# Mutating a nanobody against an FMN reductase-like protein

The target is an NADPH-dependent FMN reductase-like domain-containing protein from Alphaproteobacteria.

Target sequence: MRTLRIAVLVGSARPGSLNRSLAAAMMRLASEDLSFAVPLIDDLPLFDQDVLAAGLPPQVRRLWTEIDAVDGVLIVTPEHNRSITALLKNALDWLSRPAGANAWTGKPVAIAGASAGRLGTVAAQQHLRAILGYLDMPTMGQPEVYLTLTPGLITPDGEITDATTKAFLLGYMQKFHRWIRHHAKAAEPAQA

Starting nanobody, numbered sequentially rather than by an antibody scheme: QVQLQESGGGLVQAGGSLRLSCAASGFDSSISSGGWYRQAPGKEREFVAWIVPLGWTDYADSVKGRFTISRDNAKNTVYLQMNSLKPEDTAVYYCARRVKLGGSLYDYWGQGTQVTVSS

This is the structural model for those sequences.
């Protein structure tokens, strides 16, 4: 059984963000059968049809190739104005556009988020599910991670200080592993 | 039906070169991605290189600057040019091809070809 490659898209560029800490915690809990990369998405120009027409920017080509090559995606996002961040939406937009070569289609994905508020990014995640549905990405439905982050719950290095939260995220990462492995199947077309 | 045939492996001295080929049939090469993984004895299979239909490439850090992946759509073949080989490159190299059909991703794997780099 081969190691599955996962791209983790963090919807915040800020060092020390809550969702960078959540992503780190989730990666630490994962099976050794998953390997993770956290691709840059904050170096992309803002999506622009005229920029696209003049040729895909190098940063977009880089991200496109990174996403195409992985077995699955984990998106960890804050909530800005009841939606996902502009940063994350921009990455989603860019990689949906290369003619005949949408990098997202068929790529399995799961979502998590944390905020200081009691809604735990639930509104952002609902918007994101509609976007991922349009992009035709197999999206893990349960369990959902709407984490209300209290001070000290997750250290900057990704240590979880609450046993109940740790057990929940461990179970989520185990389900995520099964979700990605299900969709990363080696295939032969069915015999006629 | 999909078939993959790897070739080009063998024994080579450190500093030498080899070119691996992965010839495929049973799908349109112009819409597929392809790449190479490798597995050394006692280790997990690891990513080496990837090429997308549009010709862009990605490499593991350990091979950047030494390995070049390329494709020939007319022959439905993906190549891995391996230069400046090191004993650490010794592994079974597996071709992988990724095809999108009906909104689903399908991965096809070759049987593997042995590359051995002697000191």
């Amino acid at each position: 059984m081969r190691t599955l490659r996962i791209a983790v898209l963090v919807g915040s560029a800020r060092p020390g963000s809550l969702n960078r800490s959540l992503a780190a915690a989730m990666m630490r809990l994962a099976s050794e059968d998953l390997s993770f990369a956290v691709p840059l998405i904050d170096d992309l120009p803002l999506f622009d049809q005229d920029v696209l027409a003049a040729g895909l920017p190098p940063q977009v080509r880089r991200l496109w190739t990174e996403i195409d090559a992985v077995d699955g995606v984990l998106i960890v996002t804050p909530e800005h104005n009841r939606s996902i961040t502009a940063l994350l939406k921009n990455a989603l937009d860019w990689l949906s556009r290369p003619a005949g070569a949408n990098a997202w289609t068929g790529k399995p994905v799961a979502i998590a988020g944390a905020s200081a508020g009691r809604l735990g990014t639930v509104a952002a995640q609902q918007h994101l599910r509609a976007i991922l549905g349009y992009l035709d990405m197999p999206t893990m439905g349960q369990p959902e991670v709407y984490l209300t982050l209290t001070p000290g719950l997750i250290t900057p290095d990704g240590e979880i200080t609450d046993a109940t939260t740790k057990a929940f995220l461990l179970g989520y990462m185990q389900k995520f592993h099964r979700w990605i492995r299900h969709h990363a199947k080696a295939a032969e077309p069915a015999q006629a | 039906q999909v078939q993959l045939q790897e070739s080009g492996g063998g024994l080579v001295q450190a500093g030498g070169s080899l070119r691996l080929s992965c010839a495929a049939s049973g799908f349109d090469s112009s819409i597929s991605s392809g790449g190479w993984y490798r597995q050394a004895p006692g280790k997990e299979r690891e990513f080496v290189a990837w090429i997308v239909p549009l010709g862009w490439t990605d490499y593991a850090d350990s091979v950047k600057g030494r390995f070049t992946i390329s494709r020939d759509n007319a022959k439905n073949t993906v190549y891995l040019q391996m230069n400046s080989l090191k004993p650490e490159d010794t592994a079974v190299y597996y071709c992988a091809r990724r095809v999108k059909l009906g909104g689903s991703l399908y991965d096809y794997w070759g049987q593997g070809t042995q590359v051995t780099v002697s000191s």

Every structure and every change in binding here is a prediction, not a measurement.

1. The binder bearing W56N and K100N is predicted to stick to the target worse than the starting design. In CDR2, W56 lies against target L56, R61 and W64; asparagine hydrogen-bonds to R61 but gives up L56 and W64. In CDR3, K100N loses a hydrogen bond to the backbone of target N102. New contacts elsewhere apparently don't compensate, and either mutation could be responsible. The start remains our working design.

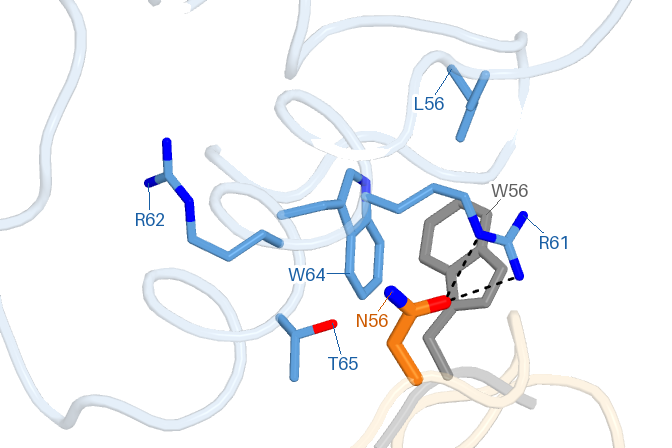
W56N beside target L56, R61 and W64, with the old side chain gray, the new one orange and target residues blue. Dashes in these pictures mark polar contacts in a single prediction; only those that persist from model to model count as bonds in the text.

2. If the binder takes on V52D, its engagement will likely be severely impaired. V52, in CDR2, sits against target W64, T65 and D68, and with aspartate there is no reliable bound arrangement. Pushing one carboxylate toward another is a plausible cause.

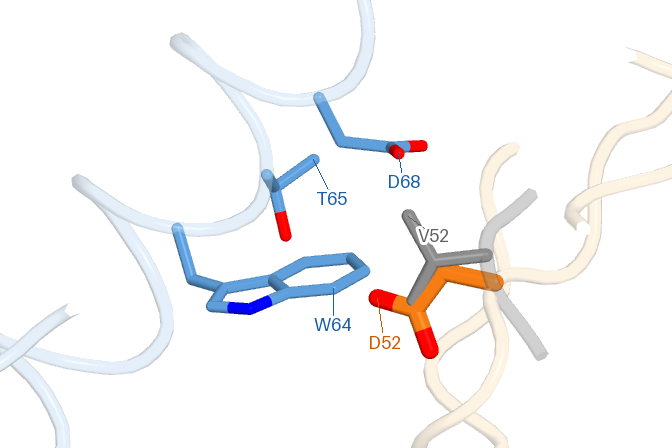
V52D with target W64, T65 and D68.

3. Carrying W50T and V52Y, the binder is expected to attach far less firmly. W50, also in CDR2, hydrogen-bonds to target D68 and rests on A69. The variant cannot be placed with confidence. Threonine may leave a gap, tyrosine may crowd the target helix, or both.

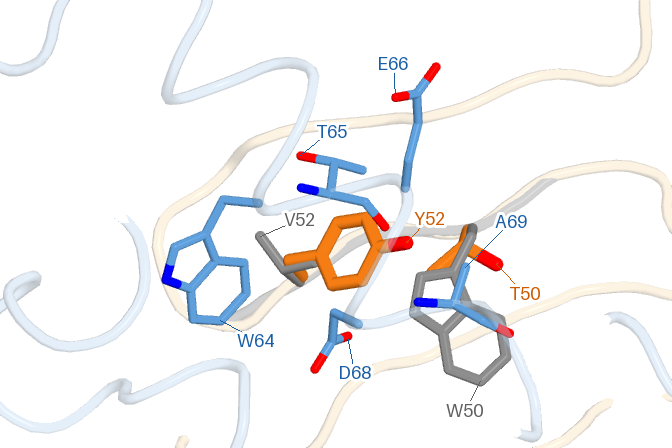
W50T and V52Y, overlaid on the earlier pose, with target W64, T65, D68 and A69.

4. Introducing L105I and Y106V in CDR3 raises predicted binding. Isoleucine keeps leucine's contacts with target G106 and K107. Y106 has no steady partner, whereas valine grazes target K185 and A187. Elsewhere, binder L4 now meets target P189, and binder K100 hydrogen-bonds to the backbone of target T105, so perhaps the loop settles better. Both mutations enter the working design.

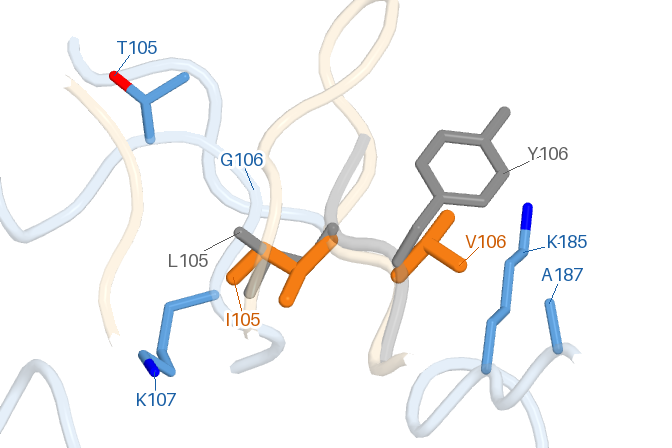
L105I and Y106V with target G106, K107, K185 and A187.

5. Next we model D107G, and it appears to impair binding greatly. This CDR3 aspartate forms a salt bridge with target R2, despite sitting near target D71, and its backbone pairs with target K185 and A187. Glycine keeps only the A187 bond, and the binder's first residues let go of target A190. Lost charge and added flexibility could both contribute.

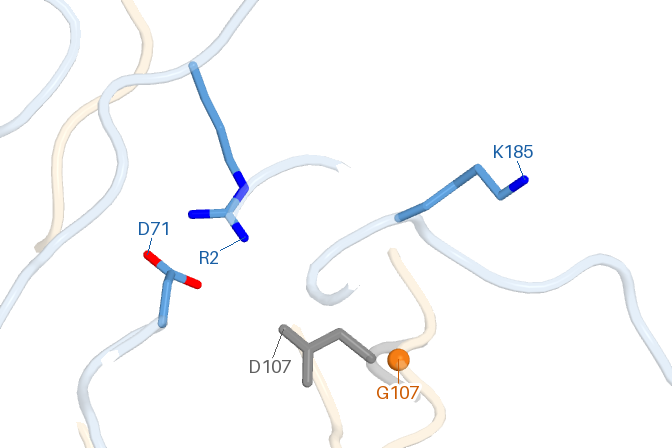
D107G with target R2, D71 and K185.

6. R98S on the binder: predicted binding is far down against the working design. From CDR3, R98 forms a salt bridge with target D71 and hydrogen-bonds to the backbone of D68, A69 and V70. Serine gives no trustworthy pose, presumably because it lacks both the reach and the charge for that network.

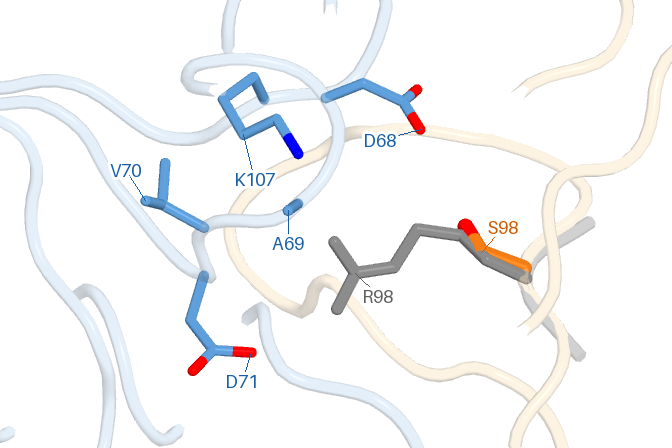
R98S, overlaid on the earlier pose, with target D68, A69, V70 and D71.

7. The binder bearing V52T is predicted to stick better than the working design. Threonine touches the same target residues as valine, W64, T65 and D68, so the contacts don't explain the gain. It may suit this partly polar spot by keeping valine's shape and adding a hydroxyl, without aspartate's charge. We carry it forward.

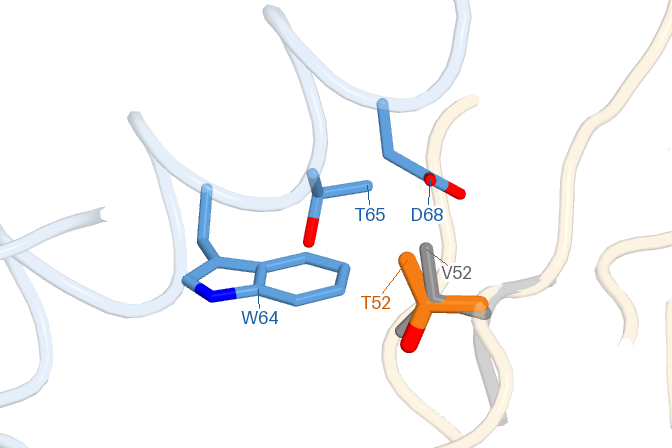
V52T with target W64, T65 and D68.

8. With W50Y and R98H, engagement will likely be much weaker. Both original side chains hydrogen-bond to target D68, and R98 also pairs with target D71. No convincing complex emerges. Histidine is shorter than arginine and mostly neutral, and tyrosine places its donor differently from tryptophan, but we can't separate their effects.

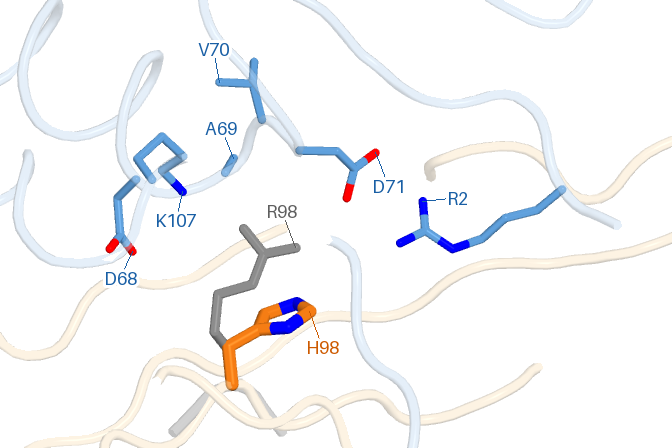
R98H, overlaid on the earlier pose, with target D68, V70 and D71.

9. Carrying T57L and K100V, the binder is expected to hold on far less firmly. T57, in CDR2, only brushes target T65, while K100 hydrogen-bonds to the backbone of target N102 and T105. The variant's placement is uncertain. Valine's side chain cannot make those bonds, though the leucine may share the blame.

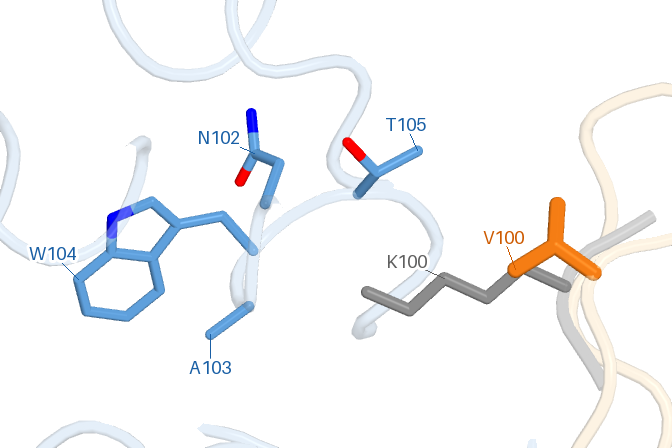
K100V, overlaid on the earlier pose, with target N102 and T105.

10. Introducing W50Q sharply lowers predicted binding. This time position 50 changes alone, and that is enough to leave no dependable pose. Glutamine can donate a hydrogen bond, so tryptophan probably offers more: a broad, rigid ring that covers target A69 while holding its donor toward D68.

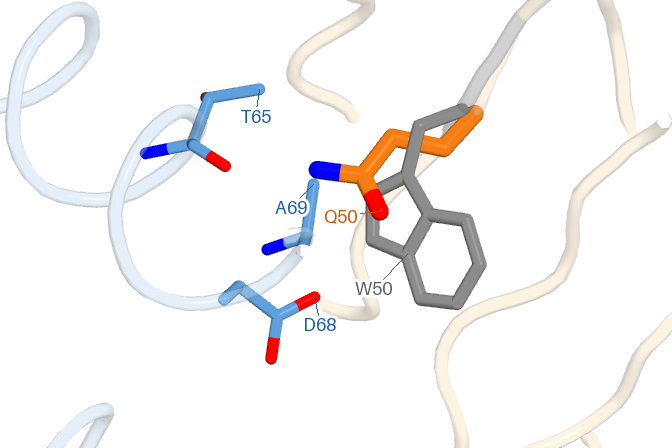
W50Q, overlaid on the earlier pose, with target T65, D68 and A69.

11. Here we model S104R, and it appears to leave binding about the same. S104, in CDR3, hardly reaches target K185, and arginine finds no lasting partner. Binder D107 loses its backbone bond to K185 at little apparent cost. The working design keeps serine.

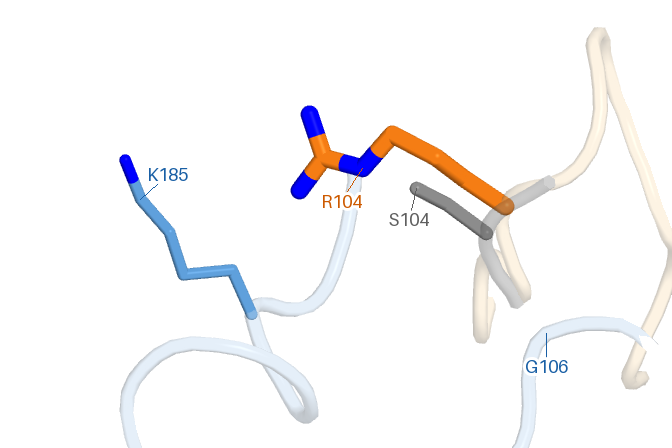
S104R with target G106 and K185.

12. V106Y on the binder: predicted binding is down. Restoring tyrosine removes valine's light contacts with target K185 and A187, although binder K100 gains a bond to the backbone of target A103. Binder D107 again loses its K185 bond, but the previous variant tolerates that. Perhaps the beta-branched valine helps hold this stretch of backbone extended.

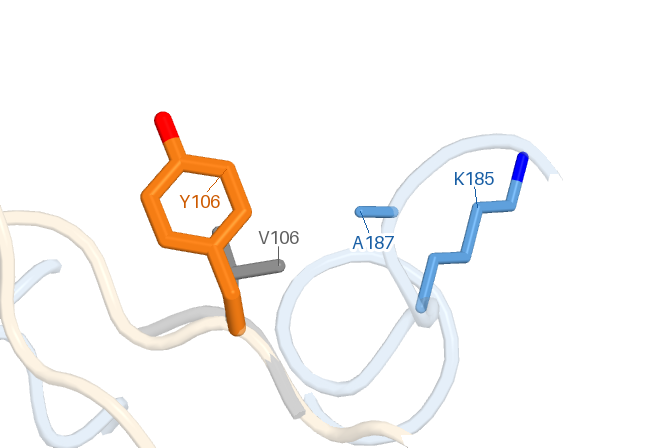
V106Y with target K185 and A187.

13. The binder bearing V106I and Y108F is predicted to stick about as well as the working design. Isoleucine, also beta-branched, skims target K185 and A187 just as valine does. At the end of CDR3, phenylalanine rests on A187 like tyrosine, suggesting the hydroxyl is dispensable. Neither mutation is kept.

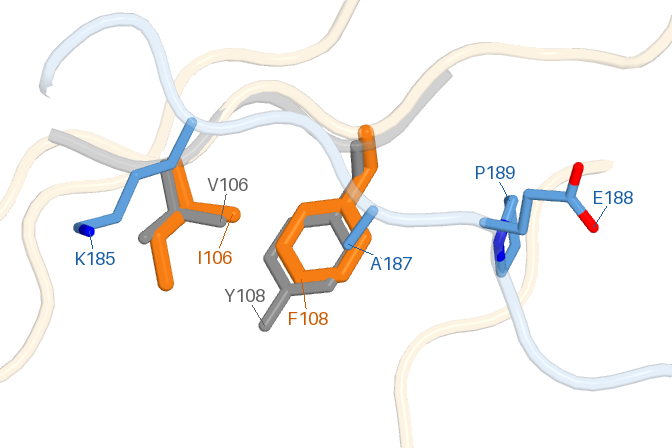
V106I and Y108F with target K185, A187 and P189.

14. If the binder takes on L54F and D58L, both in CDR2, its engagement will likely be greatly enhanced. L54 contacts target P98 and A101; phenylalanine keeps both and also reaches W64. D58 only grazes target R5, T65 and E66, whereas leucine settles against E66. The ring may fill a hydrophobic patch, and leucine may relieve repulsion between acids. We can't divide the credit, and both join the working design.

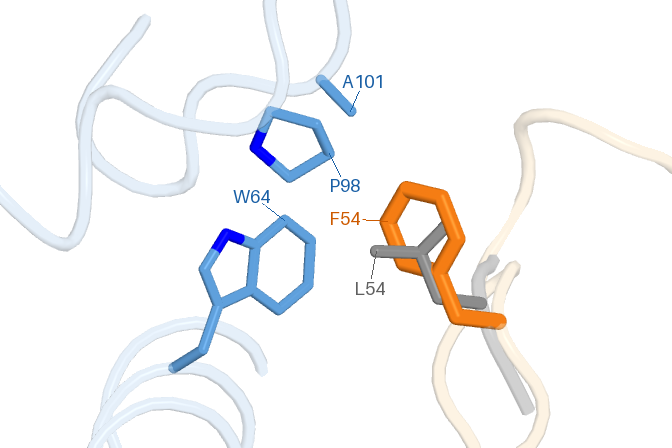
L54F with target W64, P98 and A101.

15. Carrying K100D, the binder is expected to attach less firmly. Lysine's hydrogen bonds to the backbone of target N102 and T105 disappear, and aspartate makes no steady contact. This loop seems to want a long donor for its carbonyls, which a short acid cannot supply.

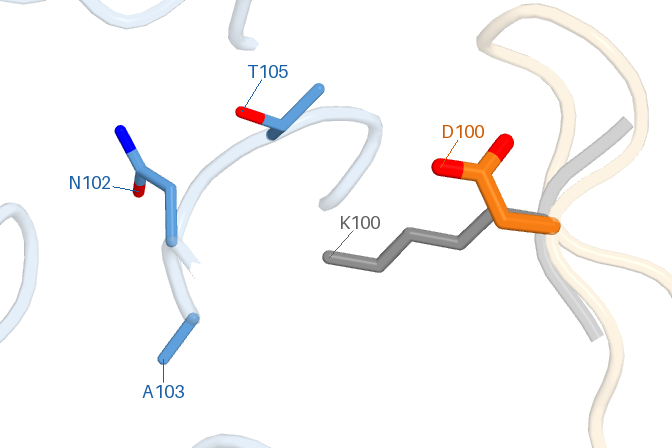
K100D with target N102, A103 and T105.

16. Introducing W56Y and L58R lowers predicted binding by a wide margin. W56 spans target L56, R61 and W64, and L58 lies on target E66. Tyrosine offers less surface, and arginine might be repelled by target R5 despite the nearby acid. Without a credible pose, both ideas remain guesses.

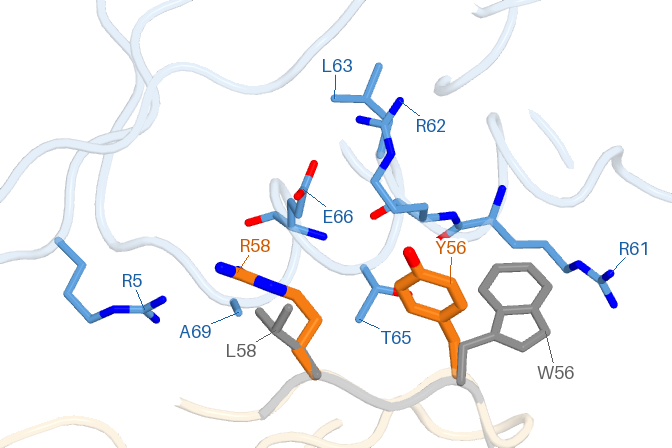
W56Y and L58R, overlaid on the earlier pose, with target R5, R61 and E66.

17. Now we model S33H with F54W, and the pair appears to impair binding severely. S33, in CDR1, hydrogen-bonds to target D68, and F54 fits against target W64, P98 and A101. The variant has no well-defined placement. Both replacements are larger, so crowding at either site is possible, and neither is kept.

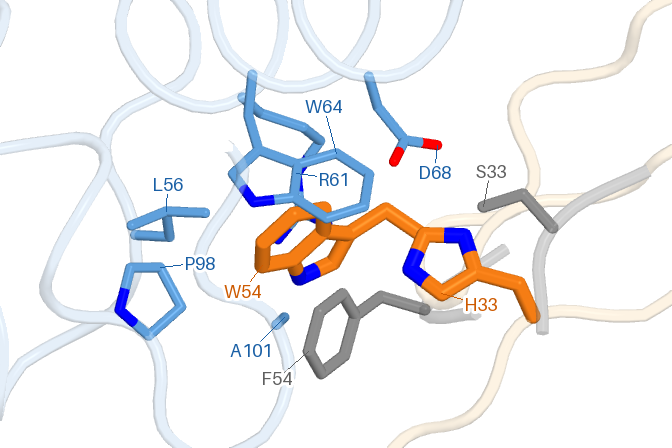
S33H and F54W with target W64, D68, P98 and A101.

The best design overall carries V52T, L54F, D58L, L105I and Y106V. Its interface is modeled with confidence, and it is predicted to bind far better than the start.

Final sequence: QVQLQESGGGLVQAGGSLRLSCAASGFDSSISSGGWYRQAPGKEREFVAWITPFGWTLYADSVKGRFTISRDNAKNTVYLQMNSLKPEDTAVYYCARRVKLGGSIVDYWGQGTQVTVSS

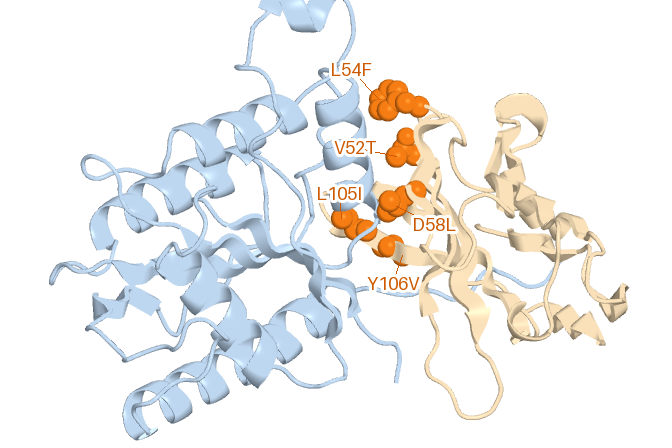
The final complex, with the target pale blue, the binder pale orange and side chains that differ from the start as orange spheres.

So what does this target want? Around its acidic D68 and D71, the predictions favor hydrogen-bond donors on the binder: above all W50 and R98, with S33 alongside. Around target W64, they favor a small, neutral threonine at binder position 52 and aromatic rings at 54 and 56, together with leucine at 58 against target E66. Positions 33, 54, 56 and 58 change only in paired mutations, so their individual roles are less certain.

In CDR3, the predictions favor lysine at 100 to reach the target backbone, an aliphatic residue at 105, a beta-branched one at 106 and an aromatic ring at 108. They also prefer aspartate to glycine at 107, which pairs with the target's tail, although its salt bridge to target R2 is absent from the final model.

What they disfavor on the binder is an acid at 52 or 100, a smaller side chain at 50 or 98, tyrosine at 106, and extra bulk at 33 and 54 together.